Researcher: The surface this antibody Fv covers is a mostly helical patch of a Bacillus ABC transporter permease, mixing aromatic, aliphatic and charged side chains.

The target sequence is: MGIGVGAKQGKEMTAYEYSRDQRNYFRSLIADWQRQNALKTTSESVKQTNLDRIKMLEYMISLQKQQ

The starting design is: VH: EVQLVESGGGLVQPGGSLRLSCAASGFTFSDSIMNWVRQAPGKGLEWVGEILTKANSYTTHYAESVKGRFTISRDDSKNSLYLQMNSLKTEDTAVYYCARKAIFISTDDDPNYGKMPWGQGTTVTVSS VL: DIVMTQTPLSLSVTPGQPASISCKSSQSLEQLRALGALNWVLQKPGQSPQRLIYETSNRDSGVPDRFSGSGSGTDFTLKISRVEAEDVGVYYCMQSLFKWTFGQGTKLEIK

Computed backbone of the complex, before any changes:
Amino acid sequence: MGIGVGAKQGKEMTAYEYSRDQRNYFRSLIADWQRQNALKTTSESVKQTNLDRIKMLEYMISLQKQQ
Amino acid sequence: EVQLVESGGGLVQPGGSLRLSCAASGFTFSDSIMNWVRQAPGKGLEWVGEILTKANSYTTHYAESVKGRFTISRDDSKNSLYLQMNSLKTEDTAVYYCARKAIFISTDDDPNYGKMPWGQGTTVTVSS
Amino acid sequence: DIVMTQTPLSLSVTPGQPASISCKSSQSLEQLRALGALNWVLQKPGQSPQRLIYETSNRDSGVPDRFSGSGSGTDFTLKISRVEAEDVGVYYCMQSLFKWTFGQGTKLEIK
């Protein structure tokens, strides 16, 4: 899995580093998709799509140094 | 019907203040990340800022050009989004749109959940 | 911030002919593809913006199939297979993941 580069923030966003603000934003998206998956009206197809999204973001967060 | 309606625009002097409102209907507002976007006369679209949901402590983010002068807030019980604009400058002259960030997937029971509606805009003119 | 750069900035097309608009991002959007980061938005004359394409290639409801989006990494394209008079307006690419950023816009006109 590759990673984005954030040249405009004065630091290159390499495969191993996102900023603290970006990681917090990813965590907020994860929480939102977990909440959608908890709704009784969410189909299994939608649940699986959100789980795949969550897994991707958790992986990207895990590549970062703790700040 | 999914709808966003901005209001509160008008003529104001530099250094003045103005408060914009955005009334939402036809989707679950309280689950939605909301955004303000503006367009100066004859120019392109410029993001102003966003406000997250209650689950994310209503966290806000702003474009550098408005940081410290503009404040985004929401009232989920009224399905309403607000933009408080202080210390207005002539370069803040624009049509202001509210828009919903589309992060969810539509379902049979909520077919609008994945949509990105935009309002029709409200005009702010900052002029002496 | 992720800078979005569109070309051309203006496009004049004979009705029935194809049109193509390019968008380049300053950062790769490939990892974030599943997150719906790359969108195309149309602002018709006198109207508010409306999303046409989300997640690079998915048409919004009601968008004619003559519109198609493609791309990966940093390079994205919107194509209109046969331009019609109702297609006039300004087309923006935008990323919607991190603090929304828009391309400069491409004005499509009929010649």
């Amino acid at each position: 899995m590759g990673i984005g580069v954030g040249a405009k923030q004065g630091k290159e966003m390499t495969a191993y580093e996102y900023s603290r603000d970006q990681r917090n934003y990813f965590r907020s998206l994860i929480a939102d998709w977990q909440r959608q998956n908890a709704l009784k009206t969410t189909s299994e197809s939608v649940k699986q799509t959100n789980l795949d999204r969550i897994k991707m973001l958790e992986y990207m967060i895990s590549l970062q140094k703790q700040q | 019907e999914v709808q966003l309606v901005e209001s509160g625009g008008g003529l104001v002097q530099p250094g003045g203040s103005l408060r914009l409102s955005c009334a939402a209907s036809g989707f679950t507002f309280s689950d939605s990340i909301m955004n303000w976007v503006r367009q100066a006369p004859g120019k392109g679209l410029e993001w102003v800022g966003e406000i997250l949901t209650k689950a994310n402590s209503y966290t806000t983010h702003y474009a550098e050009s408005v940081k410290g002068r503009f404040t985004i807030s929401r009232d989920d019980s009224k399905n309403s989004l607000y933009l408080q604009m202080n210390s207005l400058k002539t370069e803040d002259t624009a049509v202001y749109y509210c828009a919903r960030k589309a992060i969810f997937i539509s379902t049979d029971d909520d077919p609008n959940y994945g949509k990105m509606p935009w309002g029709q805009g409200t005009t702010v003119t900052v002029s002496s | 911030d992720i800078v979005m750069t569109q070309t051309p900035l203006s496009l004049s097309v004979t009705p029935g002919q194809p049109a193509s608009i390019s968008c380049k991002s300053s950062q790769s959007l490939e990892q974030l593809r599943a997150l719906g980061a790359l969108n195309w938005v149309l602002q018709k004359p006198g109207q508010s913006p409306q999303r046409l394409i989300y997640e690079t290639s998915n048409r919004d409801s009601g968008v004619p199939d003559r519109f198609s989006g493609s791309g990966s990494g940093t390079d994205f394209t919107l194509k209109i297979s046969r331009v019609e008079a109702e297609d006039v307006g300004v087309y923006y690419c935008m990323q919607s993941l991190f603090k929304w950023t828009f391309g400069q816009g491409t004005k499509l006109e009929i010649k």

Modeller: All structures and binding effects we discuss are computed, and none is measured. Numbering runs sequentially along each chain, and binder residues carry VH or VL. At the start, CDR-H3 lies against target Trp33, Gln36 and Arg53, CDR-H2 meets Ser28 and Asp32, CDR-L3 covers Tyr25, and CDR-L1 reaches Met60. Each step is compared with the parent, the best design so far.

Researcher: Before I order VL F98Y, does it hurt binding?

Modeller: No, it is predicted to be essentially neutral, so the parent stays. In CDR-L3, phenylalanine rests against target Gln22, Tyr25 and Phe26. Tyrosine trades Phe26 for Met1, and VH Glu50 gains a hydrogen bond to target Tyr25, with no net benefit.

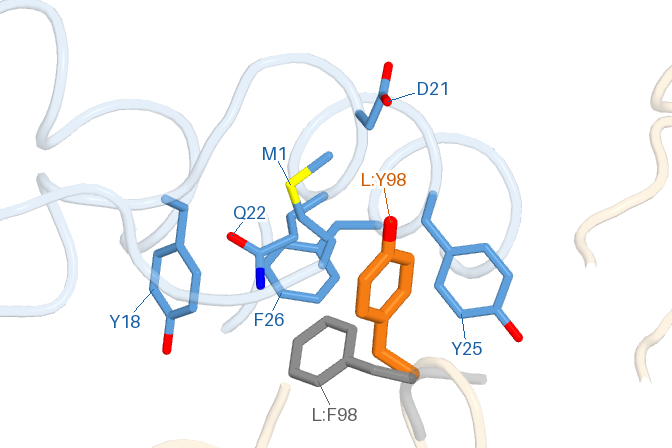
VL F98Y, with the old side chain gray, the new one orange, and target residues including Gln22, Tyr25 and Phe26 blue. In every panel, a dashed line is a polar contact in that particular model; some don't hold up in repeat predictions, and the text doesn't count them.

Researcher: Should VL S28R with VL Q31Y be considered a downgrade?

Modeller: No, a predicted upgrade, and the new parent. In CDR-L1, arginine makes a backbone hydrogen bond with target Tyr18, where serine has no lasting contact. Tyrosine keeps glutamine's contact with target Met60 and adds Met56, and aromatic rings generally suit methionine. VH Glu50 and His61 also engage target Tyr25. Neither mutation can take the credit alone.

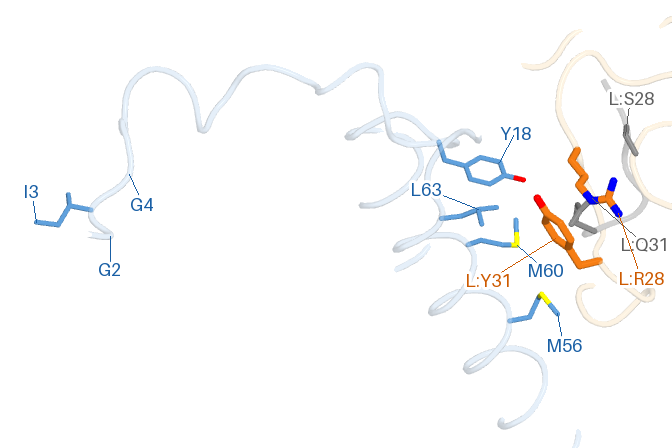
VL S28R and Q31Y, with target Tyr18, Met56 and Met60.

Researcher: Claim: VH N56Y binds better than the parent. Agree or disagree?

Modeller: Disagree; it is predicted to bind far worse. This CDR-H2 asparagine touches target Ser28 and hydrogen-bonds to Asp32. The variant cannot be placed reliably, so I can only infer that this parent accommodates the ring poorly.

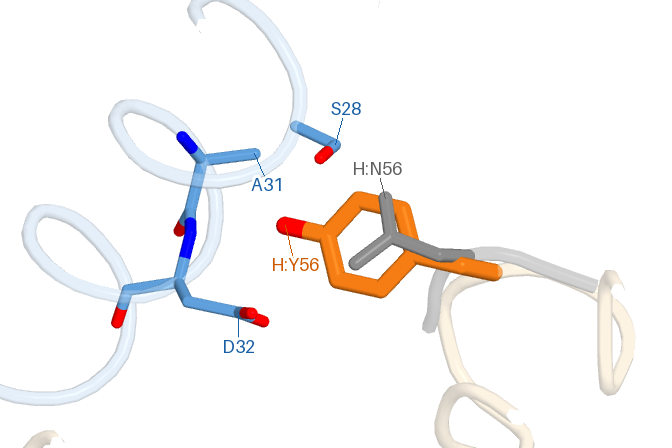
VH N56Y laid onto the parent's pose, beside target Ser28, Ala31 and Asp32.

Researcher: Do VH I103L, VH I105Y and VL Y31L together tighten or loosen the modelled complex?

Modeller: They loosen it greatly in the model. In the parent's CDR-H3, VH Ile103 makes backbone hydrogen bonds with target Trp33 and Arg53, while VH Ile105 nestles against target Val46, Thr49 and Arg53. VL Tyr31 covers the two methionines. Reshaping all three may spoil the fit, but there is no dependable structure to show which matters.

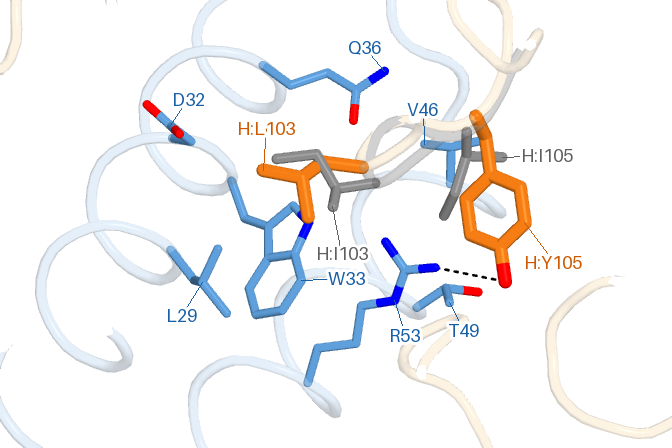
VH I103L and I105Y, with target Trp33, Gln36, Val46 and Arg53.

Researcher: Would ordering VH N56L with VL R28Q cost me binding?

Modeller: Yes, predicted binding suffers badly. Leucine cannot reproduce the asparagine's hydrogen bond to target Asp32, which may contribute. The VL Arg28 link to target Tyr18 is also at stake, and the variant's placement is too uncertain to separate them.

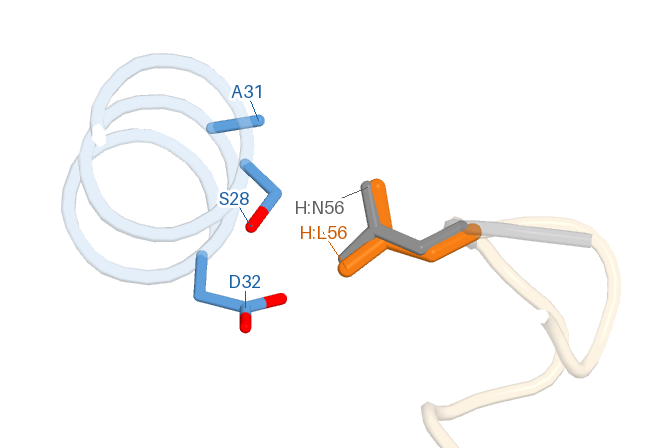
VH N56L laid onto the parent's pose, near target Ser28, Ala31 and Asp32.

Researcher: Is VL F98L a downgrade from the parent?

Modeller: Yes, a computed downgrade. Phenylalanine here lies against target Asp21, Gln22 and Tyr25, while the leucine variant has no trustworthy arrangement. Since tyrosine is tolerated, the site probably prefers a flat aromatic ring.

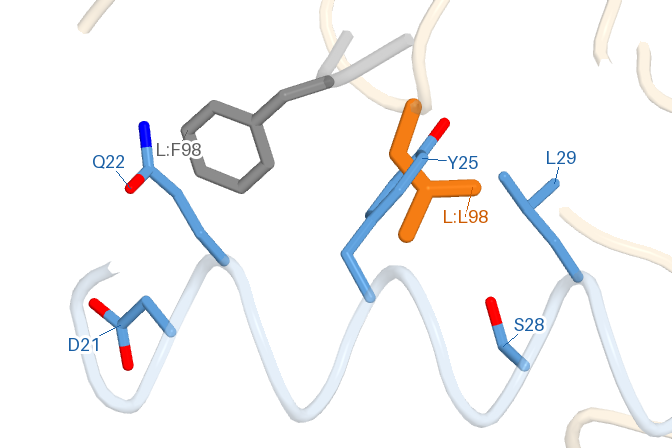
VL F98L laid onto the parent's pose, with target Asp21, Gln22 and Tyr25.

Researcher: Suppose I claim VL E55D is the better binder. Do you agree?

Modeller: I disagree; it is predicted to be about equal, and is not kept. The CDR-L2 glutamate forms a salt bridge with target Arg53 that the shorter aspartate loses. VL Gln27 also loses a hydrogen bond to the target Glu17 backbone. Both links appear dispensable.

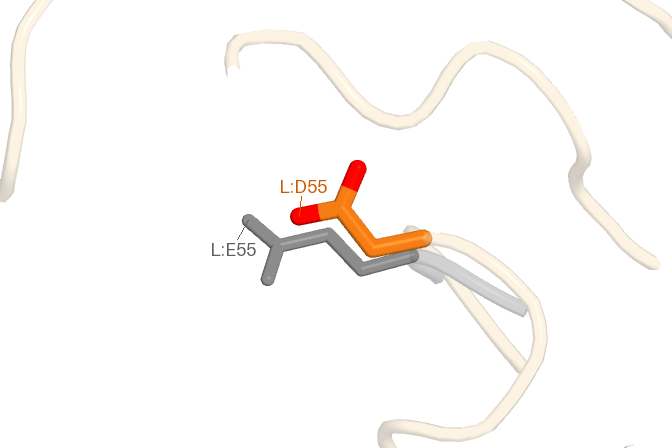
VL E55D, with the parent laid onto the new pose and no target residue close enough to draw.

Researcher: Does VH D109Y tighten or loosen the complex?

Modeller: It loosens the modelled complex sharply. This CDR-H3 aspartate only grazes target Thr41, and the variant's position is unresolved, so the contacts do not explain the loss.

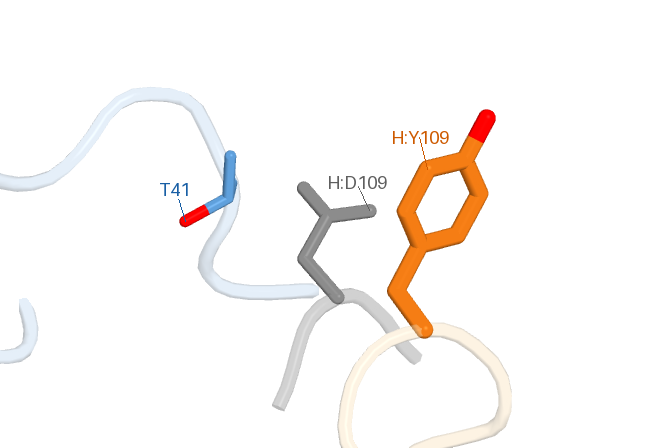
VH D109Y laid onto the parent's pose, beside target Thr41.

Researcher: Before VH I33R, VL R28S and VL F98Y go on the order sheet together, do they hurt?

Modeller: No, they are predicted to help, and this becomes the parent. In CDR-H1, isoleucine merely brushes target Asp32. Arginine forms a salt bridge with it, hydrogen-bonds to target Tyr25 and Ser28, and leans on Leu29. CDR-L1 gives up its links to target Glu17 and Tyr18, while VL Tyr98 keeps phenylalanine's contacts. Pairing a positive charge with target Asp32 is the likeliest gain, though it is not tested alone.

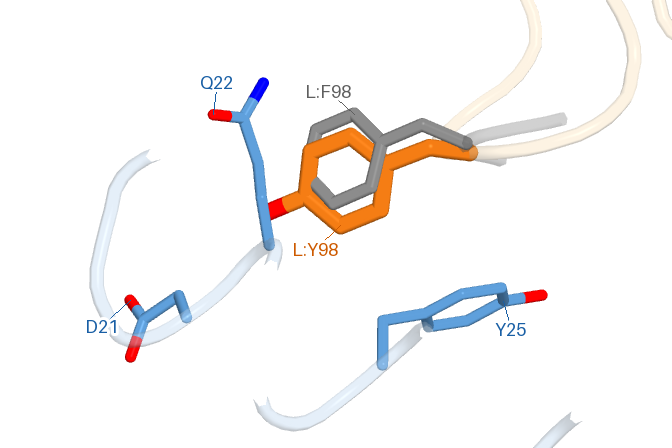
VL F98Y, with target Asp21, Gln22 and Tyr25.

Researcher: On this parent, should VH N56Y count as a downgrade?

Modeller: No, a predicted upgrade, and it is carried forward. Asparagine offers only a hydrogen bond to target Asp32. Tyrosine keeps that, adds bonds to target Arg35 and the Ser28 backbone, and lies along Ser28, Ala31 and Asp32. VH Ile103 shifts its packing from target Asp32 to Trp33. The same mutation fares far worse in step 3, so context matters. I suspect VH Arg33, which shares target partners with the ring, but two VL positions also differ.

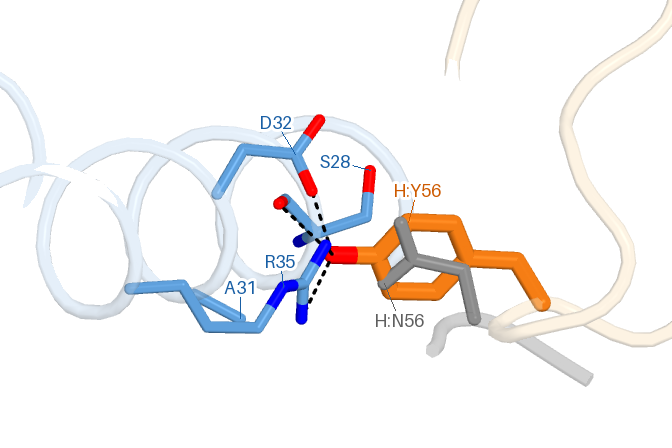
VH N56Y, with target Ser28, Ala31, Asp32 and Arg35.

Researcher: Claim: VH S106V improves on the parent. Agree?

Modeller: Disagree; computed binding is worse. The CDR-H3 serine skims target Val46, and valine finds no stable partner. VH Ile103 slips from target Trp33 back to Asp32, while VL Leu97 gains target Leu29. The branched side chain may disturb the loop's shape.

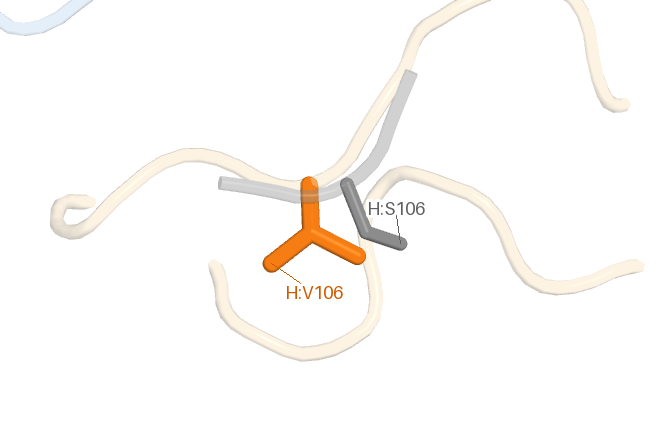
VH S106V, with no target residue near enough to draw.

Researcher: Do VH Y56K and VH I103S tighten or loosen things?

Modeller: They greatly loosen the predicted complex. Lysine only touches target Ser28, losing all of tyrosine's hydrogen bonds. Serine keeps the backbone bonds to target Trp33 and Arg53 but loses isoleucine's hydrophobic contact with Leu29 and Trp33. Either loss could be responsible.

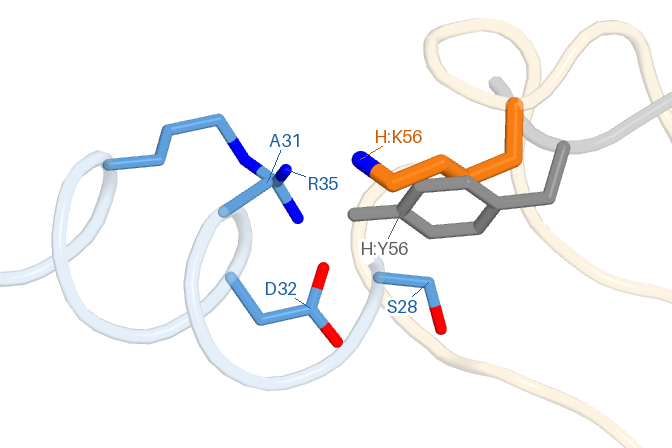
VH Y56K, with target Ser28, Ala31, Asp32 and Arg35.

Researcher: If I order VH R33F, VH Y113F and VL Y31F together, does binding suffer?

Modeller: Yes, severely, by prediction, and no reliable binding geometry emerges. Phenylalanine cannot replace the salt bridge and hydrogen bonds of VH Arg33, a plausible cause. However, VH Tyr113, against target Gln36, and VL Tyr31, against the methionines, also lose their hydroxyls.

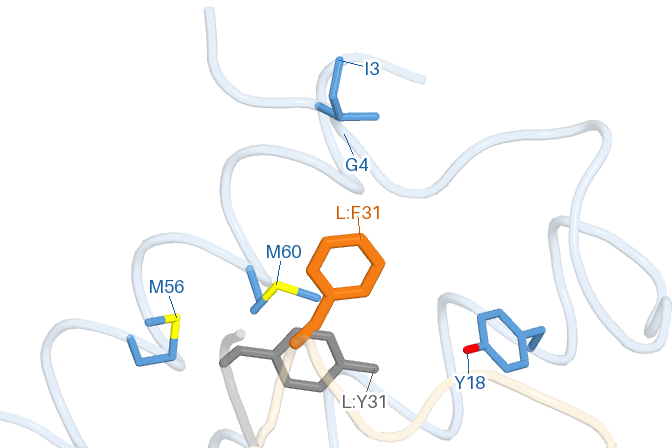
VL Y31F, with target Tyr18, Met56 and Met60.

Researcher: Would you call VH R33S with VH D109Y a downgrade?

Modeller: Yes, a large one in the predictions. Serine loses arginine's whole network around target Asp32, and VH Ile103 no longer presses on target Trp33. Tyrosine touches target Thr41 as aspartate does, but that mutation is costly alone in step 8, so both may contribute.

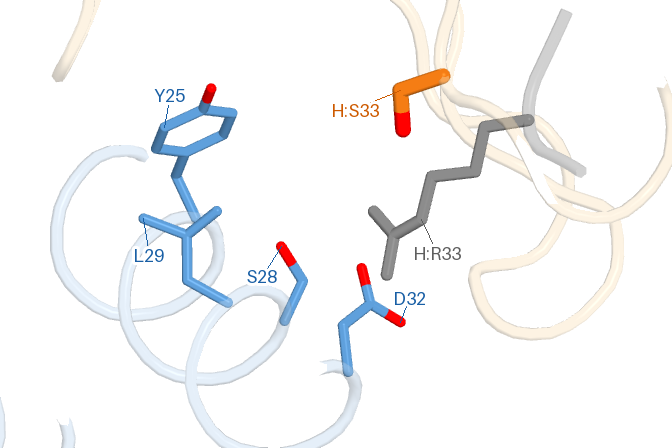
VH R33S, with target Tyr25, Ser28, Leu29 and Asp32.

Researcher: Claim: VH E50Y with VH F104S makes a better binder. Your view?

Modeller: I disagree; it is expected to bind far worse. Tyrosine still touches target Tyr25 but lacks glutamate's hydrogen bond. Serine gives up phenylalanine's packing against target Asp32 and Gln36 and scarcely reaches Trp33. The binder shifts, and VH Arg33 loses its own bond to target Tyr25, suggesting the damage spreads beyond the two sites.

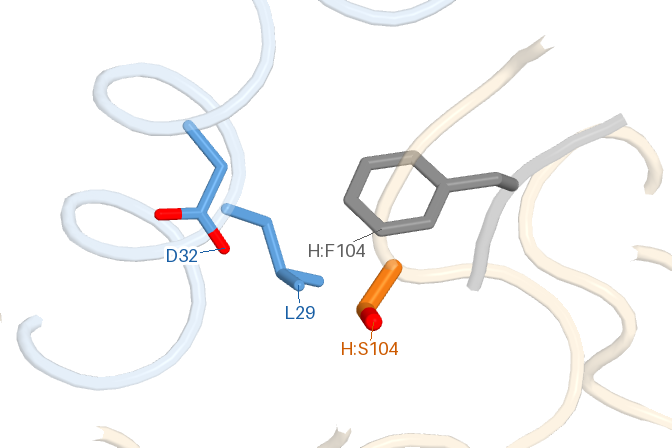
VH F104S, with the parent laid onto the new pose, near target Leu29 and Asp32.

Researcher: In the model, does VH I105P tighten or loosen the complex?

Modeller: The modelled complex is much looser. Proline keeps isoleucine's backbone bond with target Gln36 and its contact with Val46 and Thr49, but misses Arg53. VH Ile103 also loses its packing against target Trp33. These changes are modest, so proline's constraint on the loop backbone may be the larger cost.

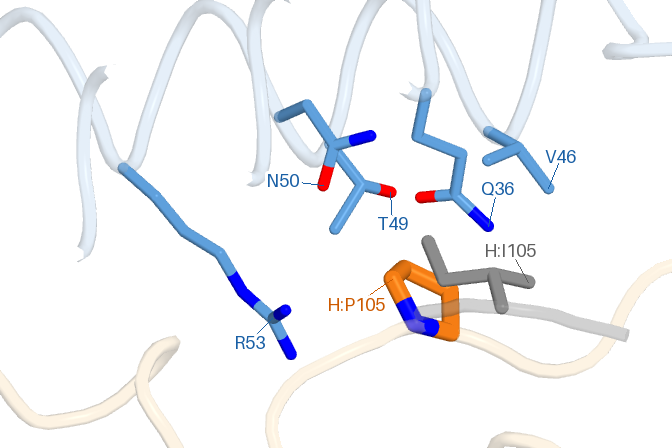
VH I105P, with target Gln36, Val46, Thr49 and Arg53.

Researcher: Before I order VH I105Q, VL Q27W and VL L35Q together, do they hurt binding?

Modeller: No, the prediction is essentially neutral, and the parent stays. VH Gln105 loses target Arg53, as proline does, so that contact seems not to be essential. VL Trp27 keeps target Tyr16 and adds Met13, while VL Gln35 keeps target Arg53 but loses Trp33, Met56 and Leu57. The binder settles differently, and gains may offset losses.

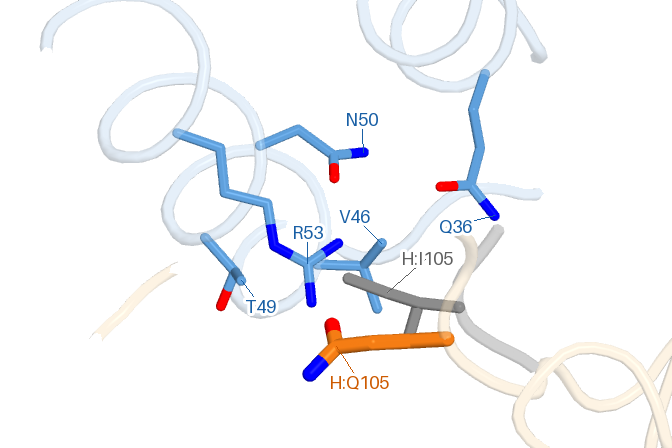
VH I105Q, with target Gln36, Val46, Thr49 and Arg53.

Researcher: Which design ranks best overall?

Modeller: The one from step 10, carrying VH I33R and N56Y with VL Q31Y and F98Y. It is predicted to bind far better than the start, with moderate confidence in its interface.

Its sequence is: VH: EVQLVESGGGLVQPGGSLRLSCAASGFTFSDSRMNWVRQAPGKGLEWVGEILTKAYSYTTHYAESVKGRFTISRDDSKNSLYLQMNSLKTEDTAVYYCARKAIFISTDDDPNYGKMPWGQGTTVTVSS VL: DIVMTQTPLSLSVTPGQPASISCKSSQSLEYLRALGALNWVLQKPGQSPQRLIYETSNRDSGVPDRFSGSGSGTDFTLKISRVEAEDVGVYYCMQSLYKWTFGQGTKLEIK

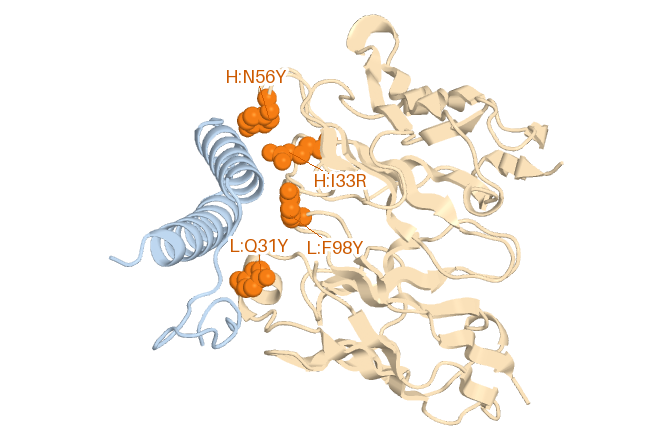
The whole final complex, with the target pale blue, the binder pale orange, and side chains that differ from the start as orange spheres.

Researcher: What does this target want from a binder?

Modeller: The predictions favor a polar network around target Tyr25, Ser28 and Asp32. VH Arg33 supplies the positive charge, VH Glu50 and Lys101 add hydrogen bonds to target Tyr25, and VH Tyr56 extends the network to target Arg35, though that tyrosine helps only in the parent carrying VH Arg33.

They also favor hydrophobic bulk at VH Ile103 and Phe104, over the target helix from Leu29 to Gln36, with VH Ile105 reaching target Val46 and Thr49. On VL, they favor Tyr31 against target Met56 and Met60, and either phenylalanine or tyrosine at position 98 against target Tyr25. Several of these preferences rest on combined mutations.

The single mutations to avoid are VH I105P, S106V and D109Y, and VL F98L. Combinations that remove VH Arg33 or shrink the CDR-H3 hydrophobic residues also fare badly. The VL Glu55 salt bridge appears optional, whereas the predictions favor preserving CDR-H3 even where it hardly meets the target.